Editing a nanobody against a putative signal transducing protein from Gillisia

The target is a putative signal transducing protein from Gillisia, with this sequence: MNFITVFSTPNSFQIAIIRNLFDMEGIAYRIFDDVMNSAAGIAGLGNHGVRVQVSEDDYIKARYIIDKAEF

The starting binder is a nanobody, numbered sequentially along its chain: EVQLVESGGGLVQPGGSLRLSCAASGRYSSLIAMGWFRQAPGKGRELVASISLSTGRTYYPDSVEGRFTISRDNAKRMVYLQMNSLRAEDTAVYYCAADAPYGYGYGYAYWGQGTQVTVSS

Predicted structure:
């Protein structure tokens, strides 16, 4: 089972909304904060965003949910 | 880098059927999903069907009520929309659209020119 990125944003409110929506629909997701993952310790590099990943099987439904959220 | 061309639109009587086709050219293998959208005069564009090109999973909003079926033929780089039990409210321009996963934004990145479907007695 492959997980692929369905959405990326630096906006924490959007991430919170997406987590709620995916939880309601029973969609398994993974959250990656790219700033934390690039932990080379370089303070002041702007956020690269937070990536949200879902399985390939859930991608179509997850994409629709994100599109309807109208960010 | 991907072009989409719709065909199959036309005039059809209420209760009739119509099959739309979407031919994709360019870097087809970069696409994850394709879908059909429609836009009636004075209304916003709405999704009516989508399909994963890798898994074949489909999604339909409630508005089409099991009347529409999307399918794909990856070997021919084609996506189809079978529309049955058509009603006057289905009258719209229908657009084929394709999603690629790694761009800025989260909407469908590629769009066709559209094909008119008119349901009228």
């Amino acid at each position: 089972m492959n997980f692929i990125t369905v959405f990326s944003t630096p906006n924490s409110f959007q991430i919170a909304i997406i987590r709620n929506l995916f939880d309601m629909e029973g969609i398994a997701y993974r959250i990656f904060d790219d700033v934390m993952n690039s932990a080379a310790g370089i303070a002041g590099l702007g956020n690269h965003g937070v990536r949200v990943q879902v399985s390939e099987d859930d991608y179509i439904k997850a994409r629709y949910i994100i599109d309807k959220a109208e960010f | 880098e991907v072009q989409l061309v719709e065909s199959g639109g036309g005039l059809v009587q209420p209760g009739g059927s119509l099959r739309l086709s979407c031919a994709a050219s360019g870097r087809y293998s970069s696409l994850i999903a394709m879908g059909w959208f429609r836009q009636a005069p004075g209304k916003g564009r709405e999704l009516v069907a989508s399909i994963s090109l890798s898994t074949g999973r489909t999604y339909y909003p409630d508005s089409v009520e099991g009347r529409f079926t999307i399918s794909r033929d990856n070997a021919k780089r084609m996506v189809y929309l079978q529309m049955n039990s058509l009603r006057a409210e289905d009258t719209a321009v229908y657009y084929c659209a394709a999603d690629a996963p790694y761009g800025y934004g989260y909407g469908y990145a590629y769009w066709g020119q559209g094909t008119q479907v008119t349901v009228s007695s």

All structures here are predicted, and every binding outcome is computed from their interfaces rather than measured.

The first trial changes the binder's isoleucine 32 to leucine in CDR1 and aspartate 99 to serine in CDR3, two of its three binding loops. Introducing these edits decreases its predicted affinity for the target. One moves a side chain's branch point and the other removes a negative charge, but neither design has a reliable placement on the target, so contacts cannot explain the result. The starting design remains the current lead.

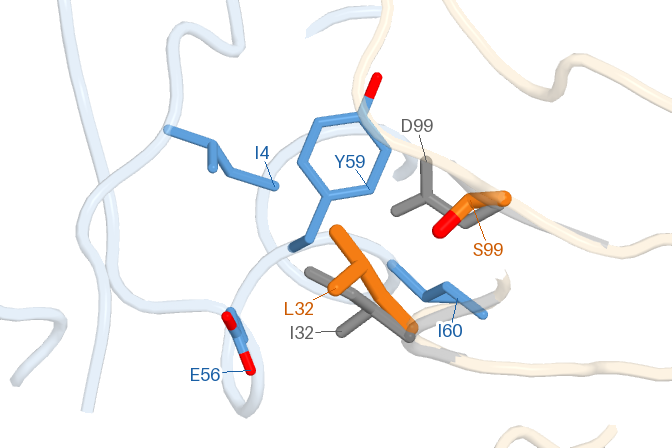
Isoleucine 32 to leucine and aspartate 99 to serine, with the old binder laid onto the new pose, old side chains in gray, new ones in orange and target Ile4, Glu56, Tyr59 and Ile60 in blue. Here and below, any dashes link polar atoms that lie close in one sampled model; the discussion ignores those that don't recur across predictions.

The next trial changes serine 50 to arginine in CDR2 and glycine 107 to proline in CDR3. Their predicted effect on binding is negative. Arginine adds bulk and charge, while proline restricts the backbone. Either could be costly, but the binding geometry stays uncertain.

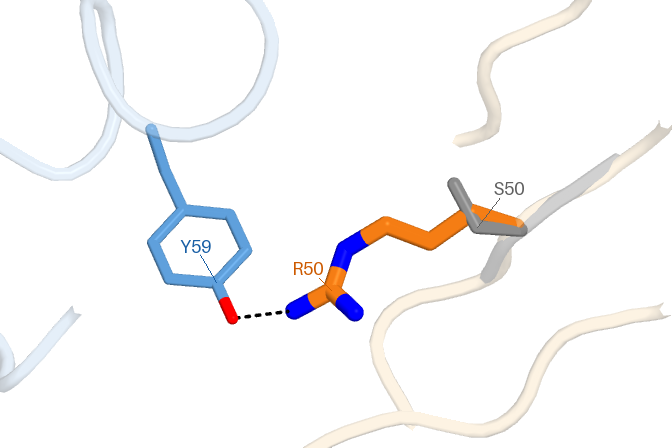
Serine 50 to arginine near target Tyr59, with the old binder laid onto the new pose.

On the next prediction, changing serine 50 to glycine alone would make binding weaker. Glycine removes the side chain and loosens the backbone, although without a dependable model of the complex the loss cannot be traced to a contact.

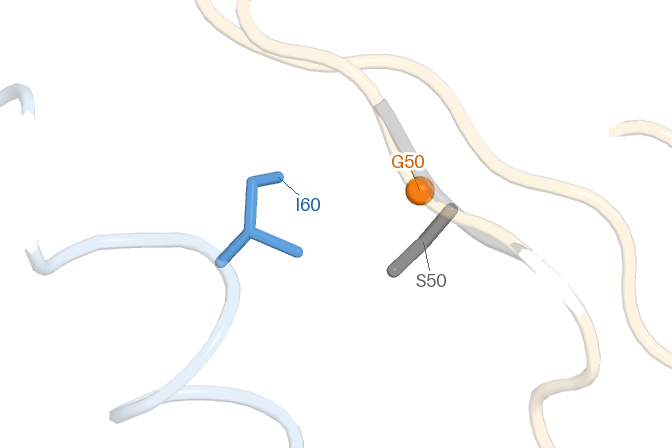
Serine 50 to glycine near target Ile60.

Following the edits of isoleucine 32 to leucine, serine 50 to threonine and serine 52 to threonine, the complex shows impaired predicted binding. These are conservative edits, with each CDR2 serine gaining only a methyl group. The binder still has no well-defined position, and the cause remains open.

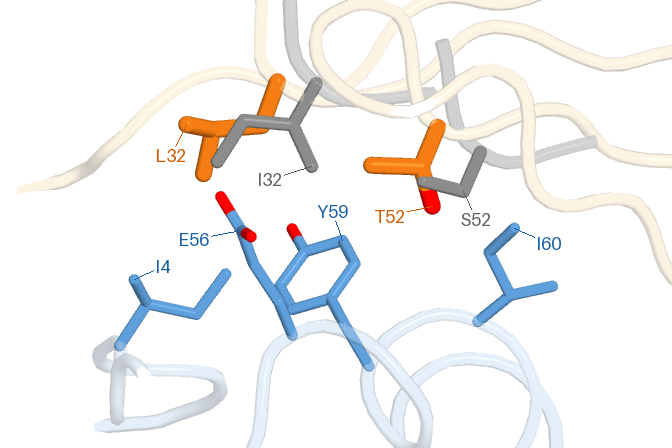
Isoleucine 32 to leucine and serine 52 to threonine, with target Ile4, Glu56, Tyr59 and Ile60.

Changing proline 101 to arginine in CDR3 is expected to make binding tighter. The binder now takes a confident position on the target, yet Arg101 only grazes target Ile4. So light a contact hardly explains the gain; removing proline's backbone constraint may let the loop adopt a better shape. This design becomes the current lead.

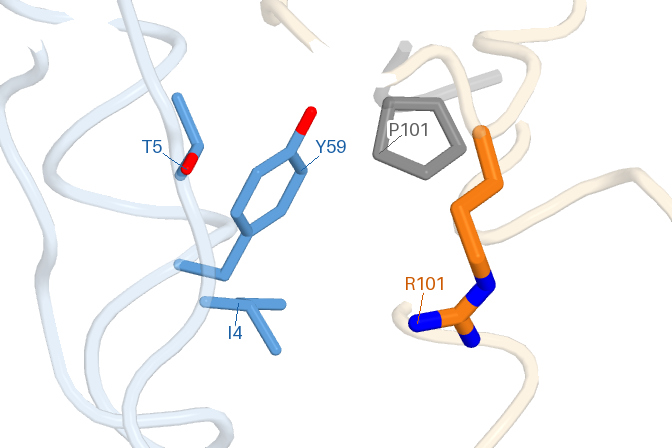
Proline 101 to arginine, with target Ile4, Thr5 and Tyr59.

Introducing isoleucine 32 to histidine and aspartate 99 to isoleucine into the current lead greatly decreases its predicted affinity. Before the edits, binder Ile32 rests against target Ile4 and Tyr59, spanning a strand and a helix, while binder Asp99 lies against that same tyrosine and hydrogen-bonds to it. Afterward the placement is unreliable. The edits put a polar ring at a hydrophobic contact and a hydrocarbon at a hydrogen bond, and either mismatch could be responsible. Neither edit is kept.

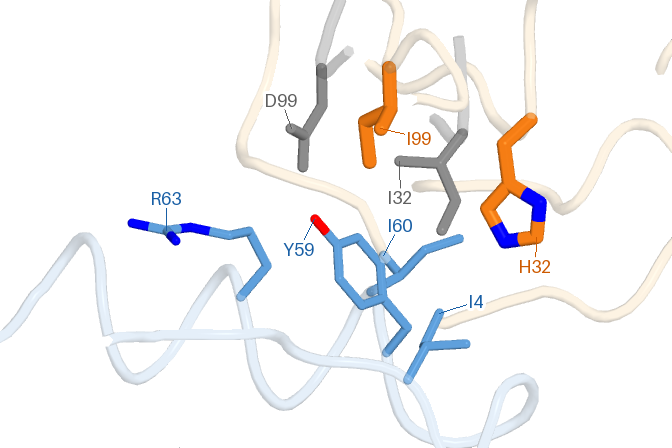
Aspartate 99 to isoleucine and isoleucine 32 to histidine, with target Ile4, Tyr59, Ile60 and Arg63.

The predicted effect of serine 50 to asparagine on binding is negative. Binder Ser50 sits against Ile60 on the target's helix, and with asparagine the complex is no longer well defined. A larger, strongly polar amide probably suits this hydrophobic neighbor poorly.

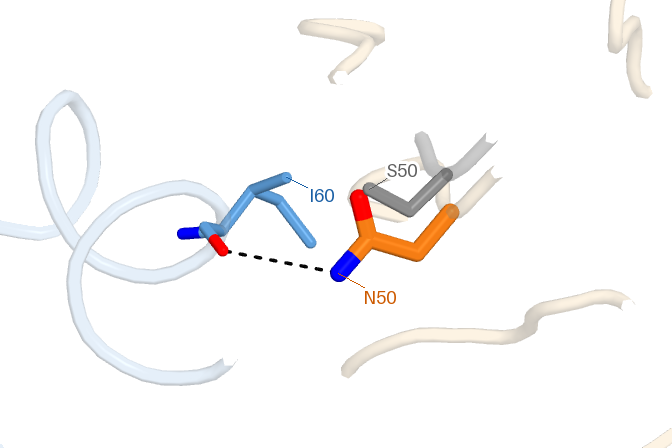
Serine 50 to asparagine beside target Ile60.

On the next prediction, threonine 55 to asparagine in CDR2 would make binding weaker. Binder Thr55 leans on target Glu56, whereas the variant has no trustworthy placement. Threonine's compact, branched shape may fit here better than an amide, but there are no reliable new contacts to confirm that.

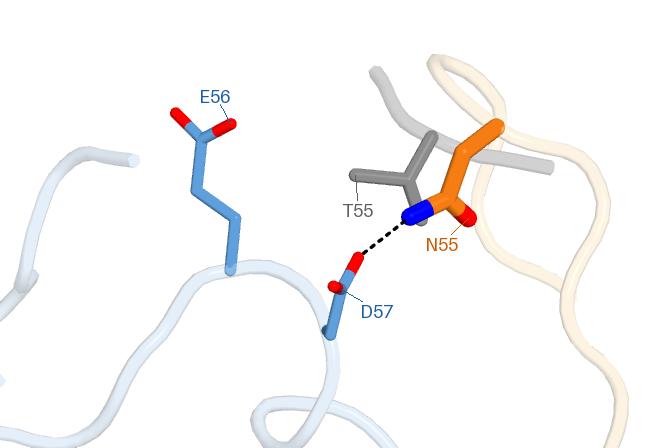
Threonine 55 to asparagine beside target Glu56 and Asp57.

Following threonine 55 to arginine, threonine 58 to isoleucine and glycine 105 to leucine, the modelled complex shows impaired binding. Binder Arg55 forms salt bridges with target Glu56 and Asp57, a natural match for this acidic patch. However, binder position 58 loses its light touch on target Ile60, Leu105 in CDR3 finds no lasting partner, and binder Ile32 loses its packing against target Ile4. Those changes may outweigh the new charge pairs. An attractive salt bridge does not guarantee a better interface, and the current lead stands.

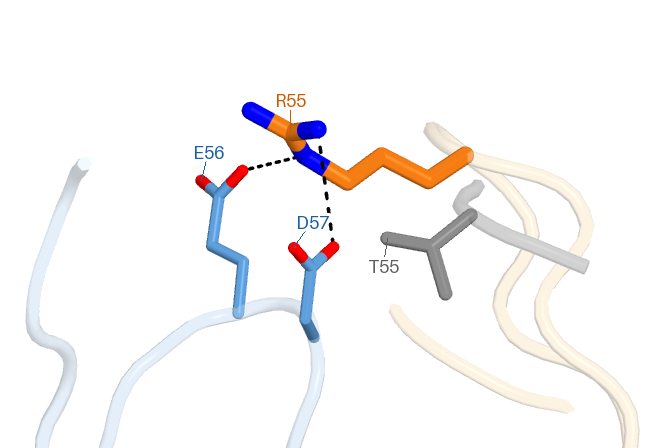
Threonine 55 to arginine, with target Glu56 and Asp57.

Adding alanine 33 to asparagine, aspartate 99 to asparagine and glycine 103 to serine is expected to make binding much weaker. In the current lead, Ala33 in CDR1 brushes target Tyr59 and Ile60, Asp99 hydrogen-bonds to that tyrosine, and Gly103 in CDR3 has no consistent contact. The variant loses its clear placement. Crowding at 33, altered hydrogen bonding at 99 or reduced flexibility at 103 could each contribute.

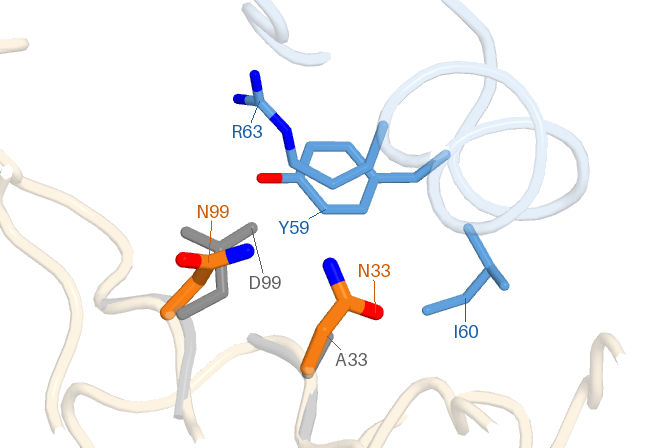
Aspartate 99 to asparagine and alanine 33 to asparagine near target Tyr59, Ile60 and Arg63, with the variant laid onto the earlier design's pose.

Introducing alanine 33 to threonine alone greatly decreases the binder's predicted affinity. Alanine's faint contacts with target Tyr59 and Ile60 give way to an uncertain complex. This single edit suggests that there is room for a methyl group but little more. A residue that makes little contact can still matter by being small.

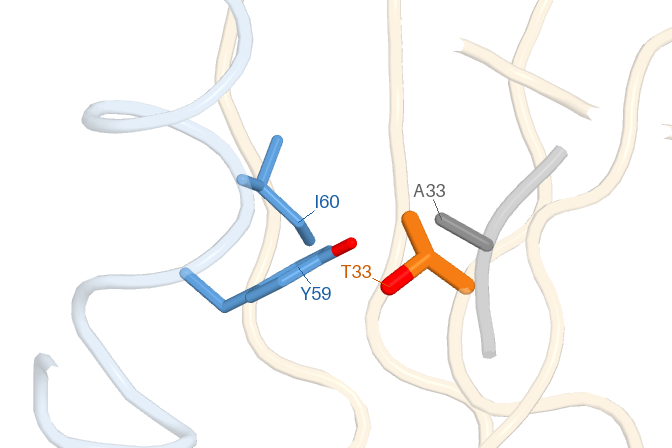
Alanine 33 to threonine beside target Tyr59 and Ile60.

The combined effect of serine 52 to valine, threonine 55 to valine and tyrosine 104 to proline on predicted binding is strongly negative. Binder Ser52 and Thr55 normally meet target Ile60 and Glu56, respectively, while Tyr104 in CDR3 lies against target Ser8 and Arg51. The variant cannot be placed with confidence. The valines remove hydroxyl groups, and proline removes both an aromatic ring and a backbone hydrogen-bond donor, so the blame cannot be assigned to one edit.

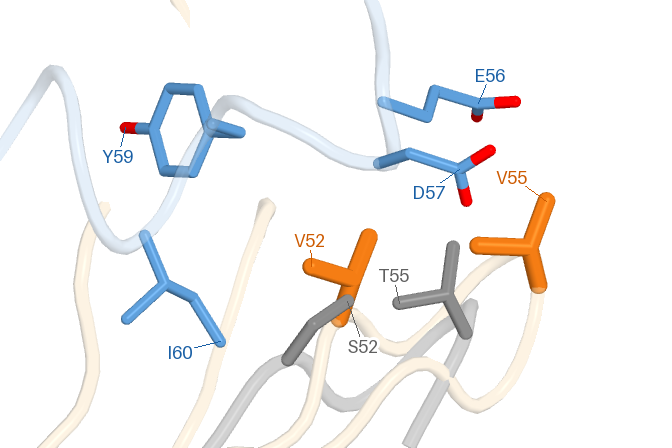
Serine 52 to valine and threonine 55 to valine, with target Glu56, Asp57, Tyr59 and Ile60.

The next trial changes isoleucine 32 to phenylalanine and the binder's own tyrosine 59 to glycine. On this prediction, the pair would make binding much weaker. Binder Ile32 fits against target Ile4 and Tyr59, and binder Tyr59, in CDR2, covers target Ile60 and Tyr64. After the edits, the geometry is uncertain. Phenylalanine may crowd the first patch, while glycine leaves no side chain to cover the second.

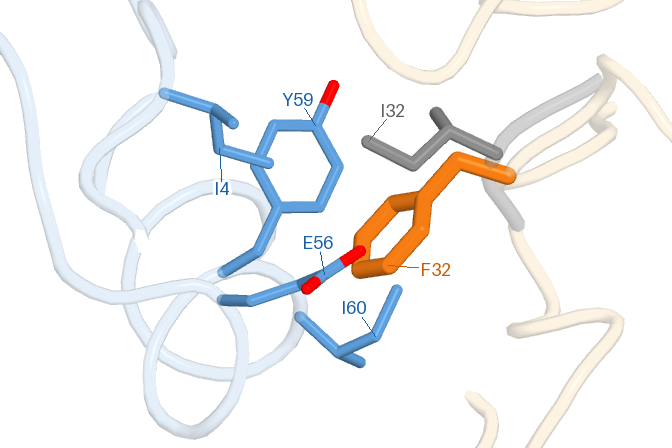
Isoleucine 32 to phenylalanine, with target Ile4, Glu56, Tyr59 and Ile60.

Following serine 50 to leucine and tyrosine 59 to leucine in the binder, the complex shows improved predicted binding. Leu50 keeps the contact with target Ile60 and reaches Arg63. Leu59 retains target Ile60 and Tyr64 and adds Lys61. Leucine plausibly suits this helix because even lysine and arginine offer hydrocarbon stretches to pack against. Elsewhere, binder Arg57 settles against target Ile60 and binder Tyr104 gains backbone hydrogen bonding with target Ser8, although binder Thr55 leaves target Glu56. This trial does not separate the two leucines, and both join Arg101 in the current lead.

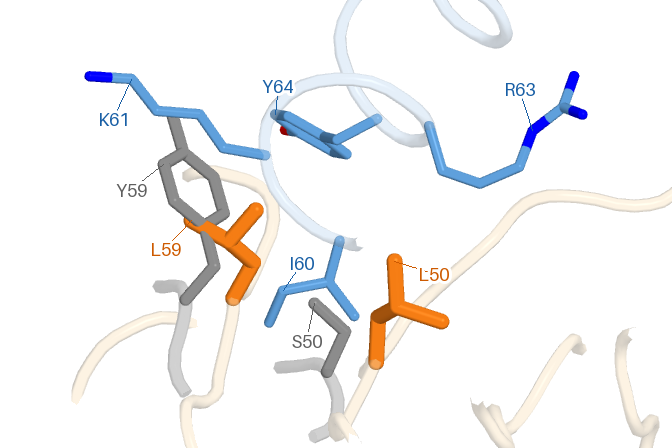
Binder tyrosine 59 to leucine and serine 50 to leucine, with target Ile60, Lys61, Arg63 and Tyr64.

Adding leucine 50 to serine, tyrosine 106 to histidine and alanine 109 to glutamate is expected to make binding tighter. The restored Ser50 touches target Ile60 but not Arg63. In CDR3, Tyr106 lies against target Ser8 and His48 and hydrogen-bonds to the latter, whereas His106 only skims target Arg63. Neither residue at 109 keeps a hold on the target. Binder Thr55 regains target Glu56, but binder Arg57 leaves target Ile60 and binder Tyr108 loses a hydrogen bond to target Asp67. These changes are mostly losses and do not explain the improvement. All three edits pass into the current lead.

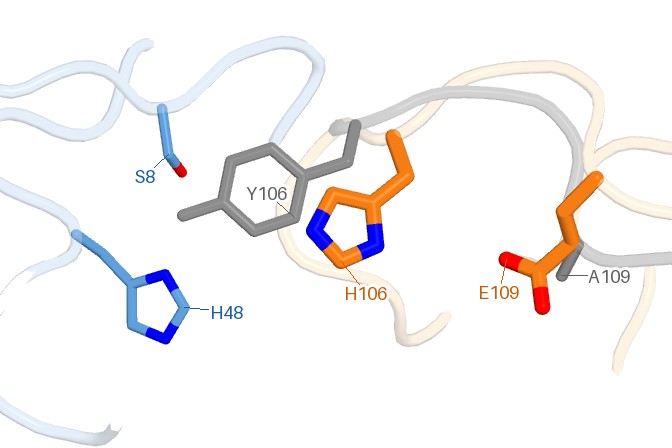
Tyrosine 106 to histidine and alanine 109 to glutamate, with target Ser8 and His48.

Introducing serine 54 to asparagine and glycine 107 to tryptophan greatly decreases the binder's predicted affinity. Locally, both turn faint contacts into firmer ones: Asn54 in CDR2 hydrogen-bonds to target Glu56, and Trp107 lies against target Arg63. But binder Tyr104 loses its backbone-to-backbone hydrogen bond with target Ser8, and target Arg63 loses both its hydrogen bond with the backbone of binder Gly105 and its packing with binder Tyr108. A plausible reading is that the bulky tryptophan displaces CDR3, although it is not tested alone. Neither edit is kept.

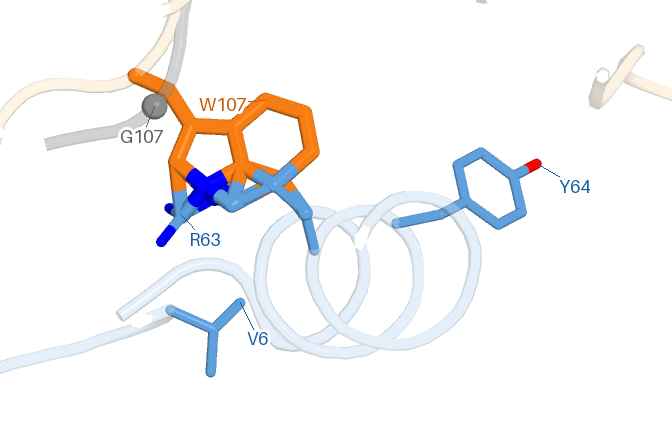
Glycine 107 to tryptophan, with target Val6, Arg63 and Tyr64.

The predicted effect of returning binder leucine 59 to tyrosine is negative. Leucine contacts target Ile60, Lys61 and Tyr64, while tyrosine here meets only Tyr64. This reversal isolates position 59 and supports a real contribution from leucine in the model, probably because its branched shape follows the helix better than a flat ring does. Leu59 stays.

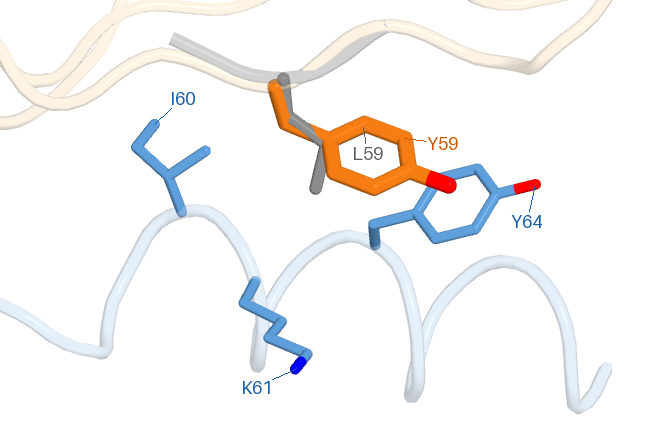
Binder leucine 59 to tyrosine, with target Ile60, Lys61 and Tyr64.

On the next prediction, isoleucine 32 to alanine, isoleucine 51 to glycine and tyrosine 104 to arginine would together make binding much weaker. The shorter Ala32 keeps target Tyr59 but no longer reaches Ile4. Gly51 in CDR2 grazes target Ile60 just as isoleucine does, though it may weaken the nanobody's own core. Arg104 gives up the backbone hydrogen bonding with target Ser8 and the packing against His48 and Arg51, and merely brushes Phe7 and Ser8. Repulsion from target Arg51 is one possible cause among several. The current lead is unchanged.

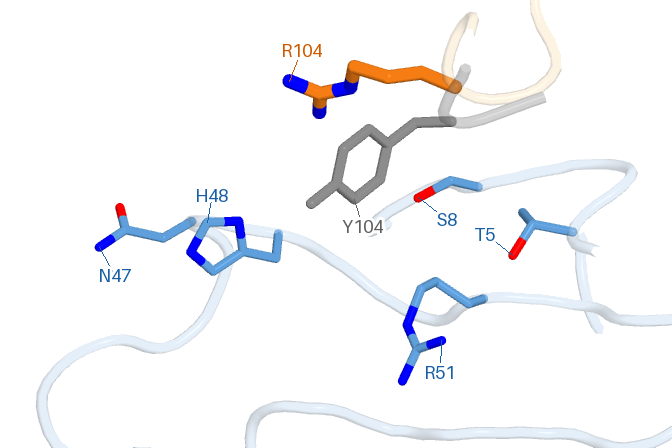
Tyrosine 104 to arginine, with target Thr5, Ser8, Asn47, His48 and Arg51.

The best design overall carries tyrosine 59 to leucine, proline 101 to arginine, tyrosine 106 to histidine and alanine 109 to glutamate. Its interface is confidently modelled, and it is predicted to bind far better than the starting design. Its sequence is: EVQLVESGGGLVQPGGSLRLSCAASGRYSSLIAMGWFRQAPGKGRELVASISLSTGRTLYPDSVEGRFTISRDNAKRMVYLQMNSLRAEDTAVYYCAADARYGYGHGYEYWGQGTQVTVSS

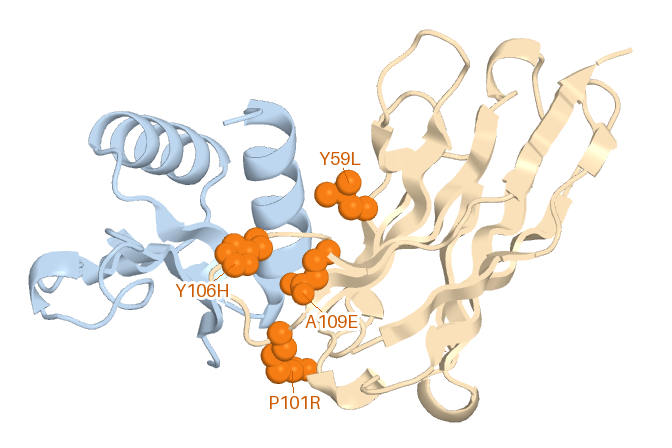
The whole final complex, with the target in pale blue, the binder in pale orange and the side chains that differ from the start as orange spheres.

Against this target, the predictions favor a binder that covers the helical face around target Tyr59, Ile60 and Tyr64 with aliphatic and small side chains. Binder Leu59 has direct support, and framework Leu47 joins it against target Tyr64. Binder Ile32 spans target Ile4 and Tyr59, while Asp99 hydrogen-bonds to that tyrosine; every trial replacing either fares worse, though always with other edits present. Alanine is favored at binder position 33, and serines at 50 and 52 fit against target Ile60. At 50, leucine also appears in an improved design, whereas glycine and asparagine are each disfavored.

At the acidic end of the helix, the best design places binder Thr55 against target Glu56, Arg101 in a salt bridge with that glutamate, and Arg57 in a hydrogen bond with the backbone of target Asp57. The predictions also favor a CDR3 shape that lets binder Tyr104 pair its backbone with target Ser8 and rest against His48 and Arg51, while binder Gly105 and Tyr108 hold target Arg63. They argue against extra bulk at binder position 33, asparagine at 55, proline at 101 and, less certainly, replacing Tyr104 or Gly107. They also disfavor new local contacts that come at the cost of the surrounding packing and backbone hydrogen bonds.